# Side-chain changes at a minibinder interface with a winged helix-turn-helix regulator

The site on this bacterial winged helix-turn-helix transcriptional regulator posed a problem of mixed chemistry. Its helices displayed nonpolar side chains among charged ones, and a neighbouring loop exposed polar backbone. A binder covering such a surface had to compensate for the water it displaced from the polar groups.

Target sequence: MATKRGNTRAVSAGGKRAKRVAERATSDSGSYETRLEAAKQASLGQLLFKCSRLFNEQALRLASQRWGVPVRMAHTTLFPHIDLEGTRLTTLADRVGVSKQAVGQLVDDLVDFDLVERVPDPSDGRAQLVRFTERGRRGLLEGLEVLEELRGDLGRRLGNEQILRDLLTSLQSLLGALEARAEVTDP

Starting minibinder, 92 residues: SHKERTLERIEVLRFHLAQASNSDDLKDVASFAIVEIELAIGDLPPEDQREAEDQVEELRDILDELDEDDPDVERLARRVHRILVEFERQVQ

The two are predicted to dock like this:
Amino acid sequence: MATKRGNTRAVSAGGKRAKRVAERATSDSGSYETRLEAAKQASLGQLLFKCSRLFNEQALRLASQRWGVPVRMAHTTLFPHIDLEGTRLTTLADRVGVSKQAVGQLVDDLVDFDLVERVPDPSDGRAQLVRFTERGRRGLLEGLEVLEELRGDLGRRLGNEQILRDLLTSLQSLLGALEARAEVTDP
Amino acid sequence: SHKERTLERIEVLRFHLAQASNSDDLKDVASFAIVEIELAIGDLPPEDQREAEDQVEELRDILDELDEDDPDVERLARRVHRILVEFERQVQ
């Protein structure tokens, strides 16, 4: 069993912002600051936000070494939205949440990297499809290998592979719950 | 609209910025701010695109400063806040 309590360095070296908030919220600023930091460390939203950054940055660093091109995090936001047979540029822009022009600039970088290509849409010659090149398809597989390597490395750092398996199961359940609520409450 | 979705994502970052209390918290916000700016930069007029590129470089400098010994987290948080507010204005 890992020493889970061993490094509980309080996040007391925190910013003056948190200290000011604590002082305004209570007359017992020391106890308030301690309680606030403990609540943040237990916050699902904060943990998801922080873990997402750290995991994705480590994954991108490893993947960029395999790809040999300077892919940025903004580029990787497009990958889940590009269908195997290609995705219309307007649809890709909608899925990502920016304009066609903005996603077009990111796509241009990926074309320069030889990871994607623009092709005419056979069903509408005025439209373009964005799809992965053969190099880009190999890059997706390399990216999956990187993710598996990072998962294994995290398992070793945690000292227990079961922790990661349980986390994956819980995250899948959480995702399902979040998607179901959105469908019900957003007519 | 694309603008509304970009503004919503910026608002999420401002929510996390308001809760930031240490270097690690602020690094999270600054790192995602870089992603949001680079994702939407093509929506800006050319002179604003150059300003946004400078904002990204400032965020990278902030990330470097946060890795130094005893960084001034409050001052750096104010710089991140000004960048987010200005980028939000540029998107509107």

All structures and shifts in binding were computed, not measured. In each round, a script applied one or more changes to the incumbent, the best design up to that point.

In the starting model, binder helix 1 ran from the target loop at G97 to S99 across to target F49 and Q46. Binder helix 2 also covered F49, and its acidic side chains paired with target K40, K50, R53 and R72.

## Polar contacts of the binder helices

Round 1 combined H2->N and D25->E, a step backward from the starting design in terms of predicted binding. Binder N2 kept the histidine's hydrogen bond to the backbone of target V98. Binder D25 had formed salt bridges with target K40 and K50, whereas the longer E25 kept only K40 and lay near the like charge of target E37, which lost its hydrogen bond to binder S21. Poorer charge pairing was a plausible cause, although neither change was tested alone.

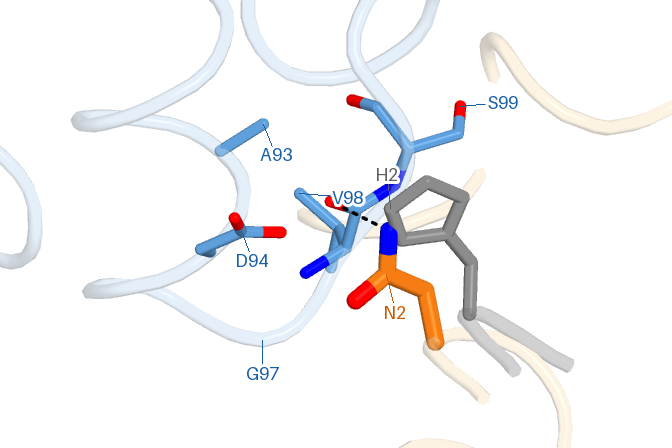
H2->N beside target D94, G97, V98 and S99, with the old side chain in gray, the new one in orange and target residues in blue. Here and below, any dashes link polar atoms that lie close in one sampled model; only those that persist from model to model count as bonds in the text.

Once E38->Y was made in round 2, the predicted interaction was severely undermined. On binder helix 2, E38 had rested against target R72 and formed a salt bridge with it, which neutral tyrosine could not supply. The variant could not be placed reliably on the target, so its contacts remained unknown.

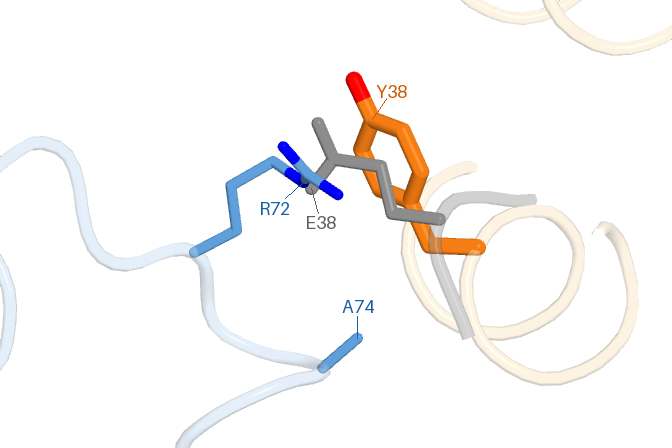
E38->Y with target R72 and A74.

In round 3, variant I41->Q gave approximate parity in predicted affinity and was not kept. Binder I41, on helix 2, had only grazed target Q105, and the glutamine found no lasting partner. The pose shifted, but there had apparently been little to lose here.

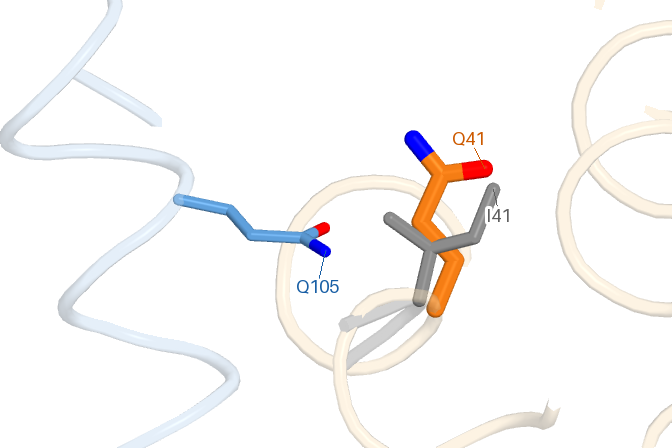
I41->Q with target Q105.

Incorporating R9->N and A18->L in round 4 was predicted to reduce affinity sharply. On binder helix 1, R9 had hydrogen-bonded to the backbone of target G97, while A18 had only brushed target R17. Neither replacement held a contact, and the binder moved, its D43 gaining a hydrogen bond to the backbone of target S99. Asparagine probably lacked the reach of arginine, though the leucine may also have contributed.

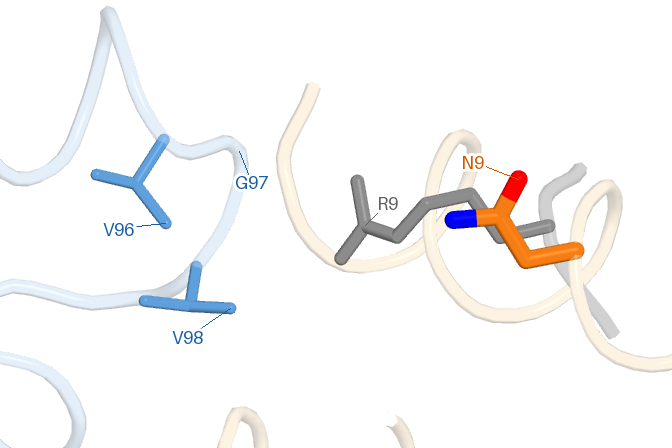
R9->N with target V96, G97 and V98.

The round 5 variant, D24->Y with E74->L, seemed a weaker binder when modelled with the target. Binder D24, on helix 2, had lain at the edge of target K50 and R53, and tyrosine retained only a faint contact with K50. On binder helix 4, leucine lost the marginal contact of E74 with target R20. Such slight contacts explained little, although removing negative charge near basic residues might have mattered.

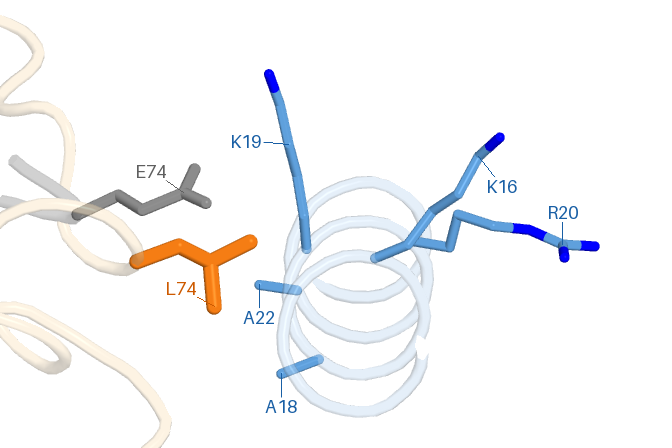
E74->L with target K16, K19 and R20.

For E38->S in round 6, predicted binding was much lower. Serine gave up the salt bridge to target R72 and scarcely reached target A74 and L106. Elsewhere, binder D43 gained a hydrogen bond to the backbone of target S99, and binder S21 lost its bond to target E37. Since both a large and a small neutral residue had fared badly, the charge and reach of glutamate appeared to be what mattered.

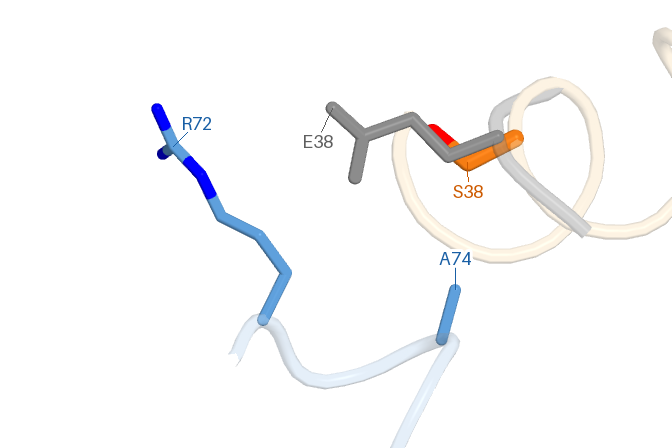
E38->S with target R72 and A74.

## The binder's first loop, its flanking helices and the periphery

Round 7 combined H16->Y and S21->T, an improvement in terms of predicted binding, and this variant replaced the starting design as the incumbent. On binder helix 1, H16 had hydrogen-bonded to target Q46 and leaned on F49. The larger Y16 lay against target G45, Q46 and F49 and hydrogen-bonded to the G45 backbone. In the binder loop, T21 kept the serine's hydrogen bonds to target E37 and K40 but not its contact with target A18. The tyrosine's broader fit offered a likely explanation, but the two changes were not separated.

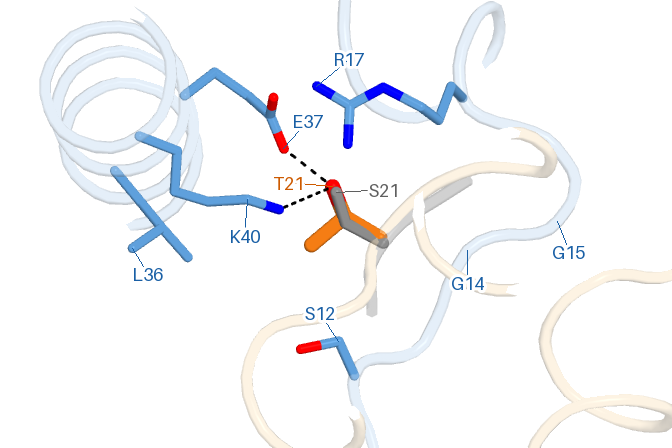
S21->T with target L36, E37 and K40.

Once T21->Y was made in round 8, the modelled interaction was weakened. The tyrosine settled against target L36, abandoning the hydrogen bonds to target E37 and K40. The pose shifted, and binder H2 lost its bond to the backbone of target V98. A hydroxyl close to the main chain seemed to suit this spot better than one at the far end of a ring.

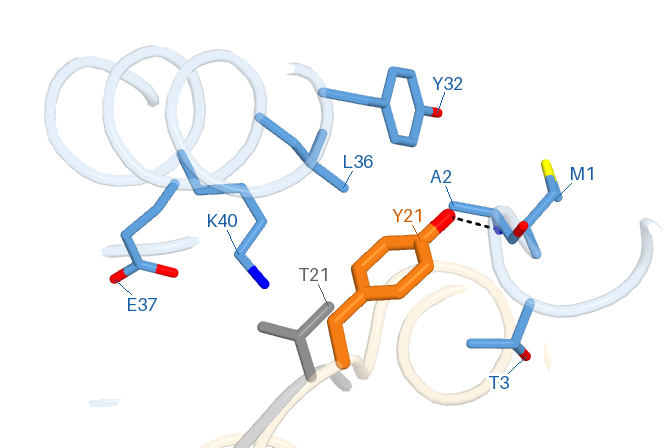
T21->Y with target Y32, L36, E37 and K40.

In round 9, the variant carrying T21->W and S31->Q showed a large loss of predicted affinity. Tryptophan lay against target L36 and K40 without the threonine's hydrogen bonds, and the binder again moved. On binder helix 2, Q31 preserved the serine's contact with target R53 and hydrogen bond to E57. The bulky residue at position 21 was therefore the likelier cause.

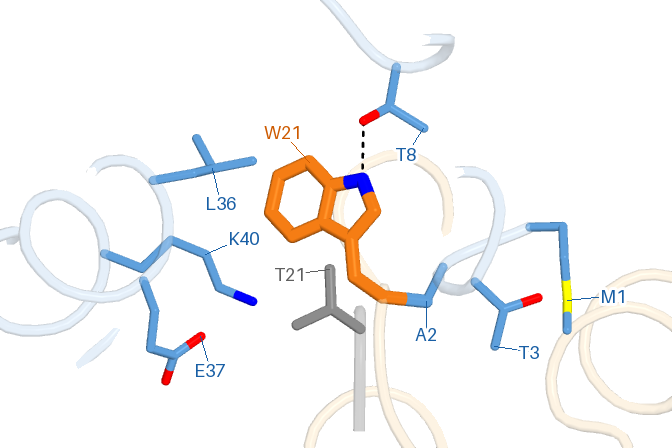
T21->W with target L36, E37 and K40.

Incorporating E74->S in round 10 was predicted to leave affinity essentially unaltered, and the incumbent stayed. Neither residue engaged the target steadily from binder helix 4. This suggested that the round 5 loss had come from D24->Y or from leucine specifically, more than from removing the glutamate.

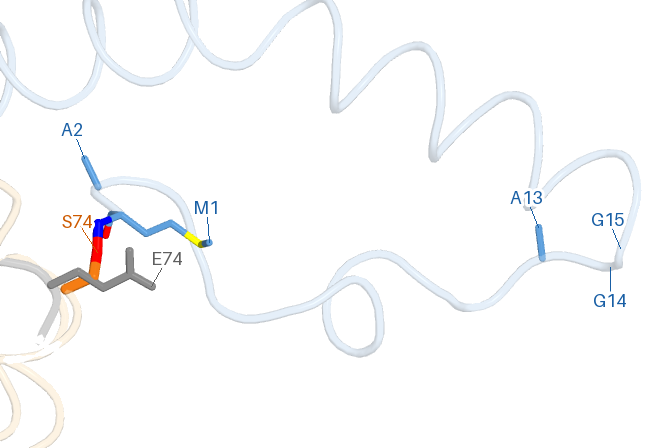
E74->S with target M1, A2, A13, G14 and G15.

Modelled with the target, the round 11 variant carrying L13->M, A20->S and D25->L appeared a far weaker binder. In the incumbent, L13 rested on target F49, A20 skimmed target K40, and D25 paired with target K40 and K50 despite the nearby negative charge of target E37. No dependable pose emerged for the variant. Placing leucine against the lysines was a reasonable suspect, but the other changes could not be excluded.

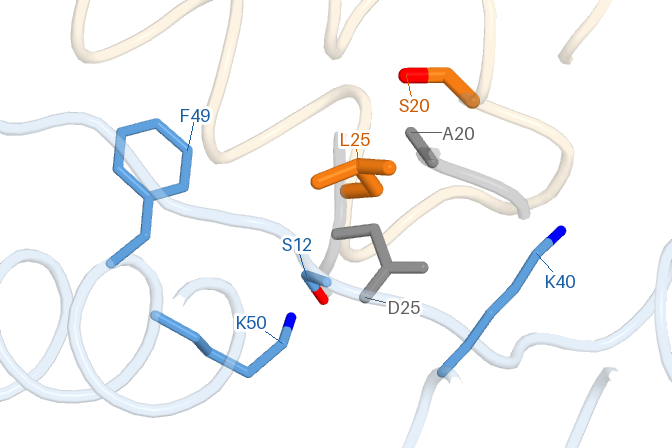
D25->L and A20->S with target K40, F49 and K50.

For H2->D, T21->V and F32->R in round 12, computed binding was much lower, and the binder's placement was uncertain. Binder H2 had contacted the target loop at G97 to S99, T21 had bonded to target E37 and K40, and F32 had covered target F49, S52 and R53. Valine lacked the threonine's hydroxyl, and arginine would have brought positive charge close to target R53. Any of the three changes could have contributed.

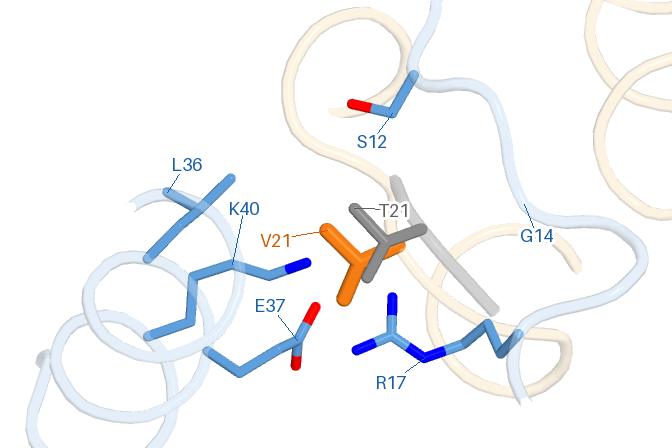
T21->V with target L36, E37 and K40, the variant being laid onto the earlier design's pose.

## Binder helix 2 and the outer helices

Round 13 combined D43->A, R60->E and R78->Q, an advance on the incumbent in terms of predicted binding, and all three were carried forward. On binder helix 3, R60 had sat near the like charge of target R72, whereas E60 formed a salt bridge with it. On binder helix 2, A43 exchanged the aspartate's hydrogen bond to target S99 for light contact with S99, Q101 and A102. Binder position 78, on helix 4, had no stable contact before or after.

The pose shifted, with binder H2 gaining a hydrogen bond to target D94 and the backbone of binder G42 losing one to target Q101. Turning repulsion into attraction at R72 was the most direct explanation, although no variant isolated it.

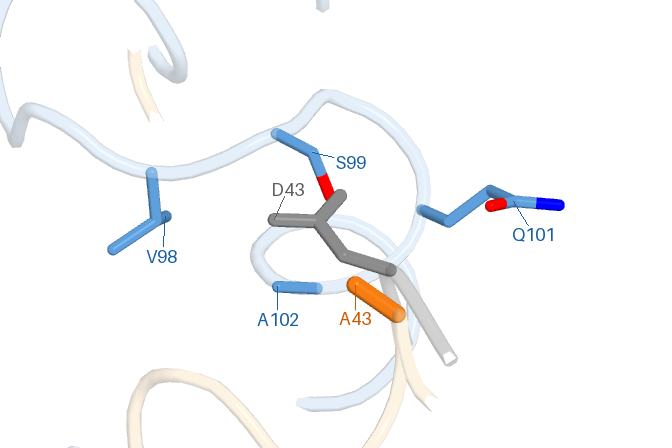
D43->A with target V98, S99, Q101 and A102.

Once E36->Y was made in round 14, the predicted interaction was strengthened, and the variant became the incumbent. Neither side chain at this helix 2 position made a persistent target contact. Elsewhere, binder R9 gained a hydrogen bond to the backbone of target V96, while binder H2 lost its contacts with target D94 and G97. The contacts did not clearly account for the gain, which may have been indirect.

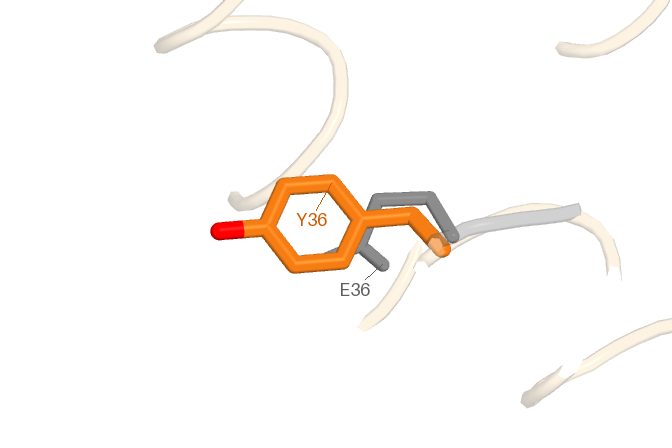
E36->Y, with no target residue close enough to be drawn.

## The target's G97 loop and the surface at F49 and M73

In round 15, the variant carrying R5->E, V29->I and F32->A showed a loss of predicted affinity. On binder helix 1, E5 lay against target G97 as arginine had. On helix 2, I29 met target F49 only lightly where valine had fitted against it, and A32 kept contact with F49 but lost target R53. Thinner packing on this patch probably contributed, although the individual effects were unresolved.

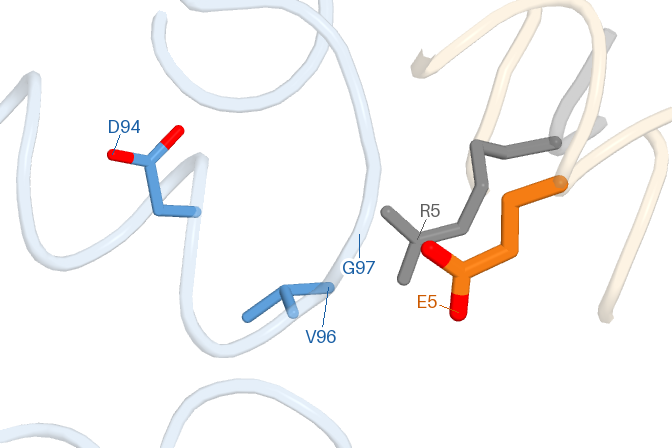
R5->E with target D94, V96 and G97.

Incorporating H2->N, R5->Y and L13->V into binder helix 1 in round 16 was predicted to reduce affinity greatly. Binder N2 stayed against target V98 and S99 but, unlike in round 1, lacked the backbone hydrogen bond. Binder Y5 maintained contact with target G97, while the shorter V13 no longer reached target F49 consistently. The helix had plausibly been loosened at both the loop and the aromatic patch.

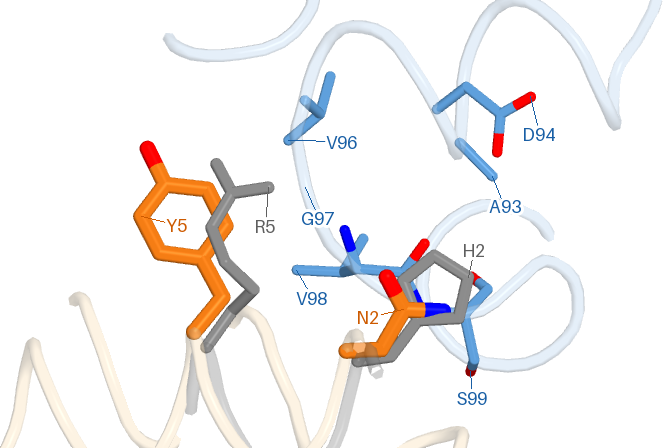
H2->N and R5->Y with target D94, G97, V98 and S99.

The R5->P variant of round 17, modelled in complex, seemed no different as a binder and was not adopted. Proline rested on target G97 just as arginine had, suggesting that positive charge was dispensable there in this incumbent. Proline usually disrupts helices, but may have been tolerated so near the start of helix 1.

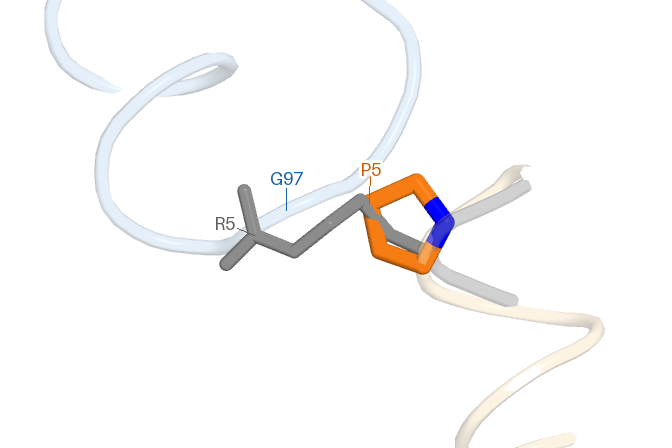
R5->P with target G97, the old binder being laid onto the new pose.

For S23->A and V35->M in round 18, predicted binding was steady, and the incumbent was retained. On binder helix 2, position 23 had no regular partner in either form, and methionine met target M73 as valine had. Binder Q49 gained a hydrogen bond to target Q105, while binder K27 approached the like charge of target R53. These effects may have been small or offsetting.

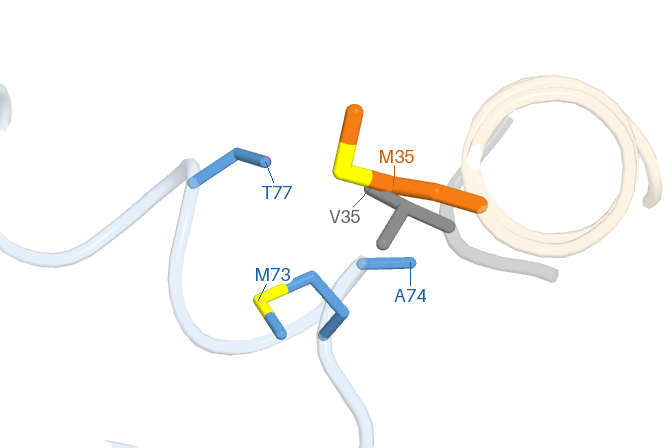
V35->M with target M73, A74 and T77.

## The interface as a whole

The best design overall came from round 14. It carried H16->Y, S21->T, E36->Y, D43->A, R60->E and R78->Q, and was predicted to bind far better than the starting design.

Final sequence: SHKERTLERIEVLRFYLAQATNSDDLKDVASFAIVYIELAIGALPPEDQREAEDQVEELEDILDELDEDDPDVERLAQRVHRILVEFERQVQ

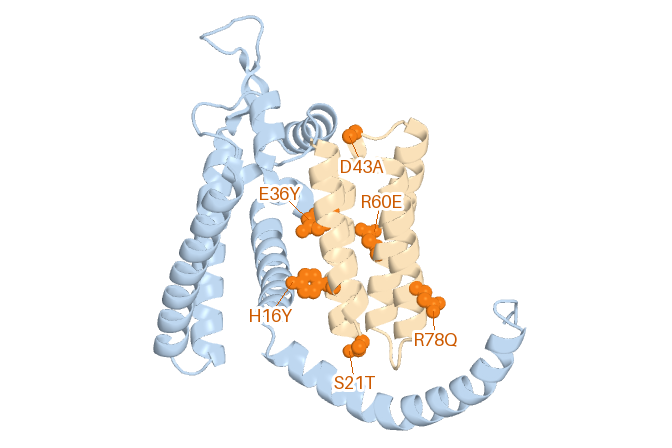
The whole final complex, with the target in pale blue, the binder in pale orange and the side chains that differ from the start as orange spheres.

The predictions favored a binder that surrounded target F49 with nonpolar and aromatic side chains, here L13, Y16, V29 and F32. Beside this core, they favored acidic residues facing the target's basic ones: binder D25 and D28 at target K40, K50 and R53, and binder E38 and E60 at target R72. The evidence was most direct for E38, which was changed alone. At the edges, the preferred designs had a small hydroxyl residue at binder position 21 for target E37 and K40, and kept binder H2 and R9 bonded to the backbone of target V96 to V98. Tyrosine was also favored at binder position 36, for unclear reasons.

Binder positions 5, 23, 35, 41 and 74 each tolerated a substitution without predicted benefit. The predictions argued against neutral residues at binder position 38 and bulky aromatics at 21. Less certainly, because the changes came in groups, they also disfavored replacing binder D25, shortening the side chains at 9, 13 or 32, and leaving a positive charge opposite target R72.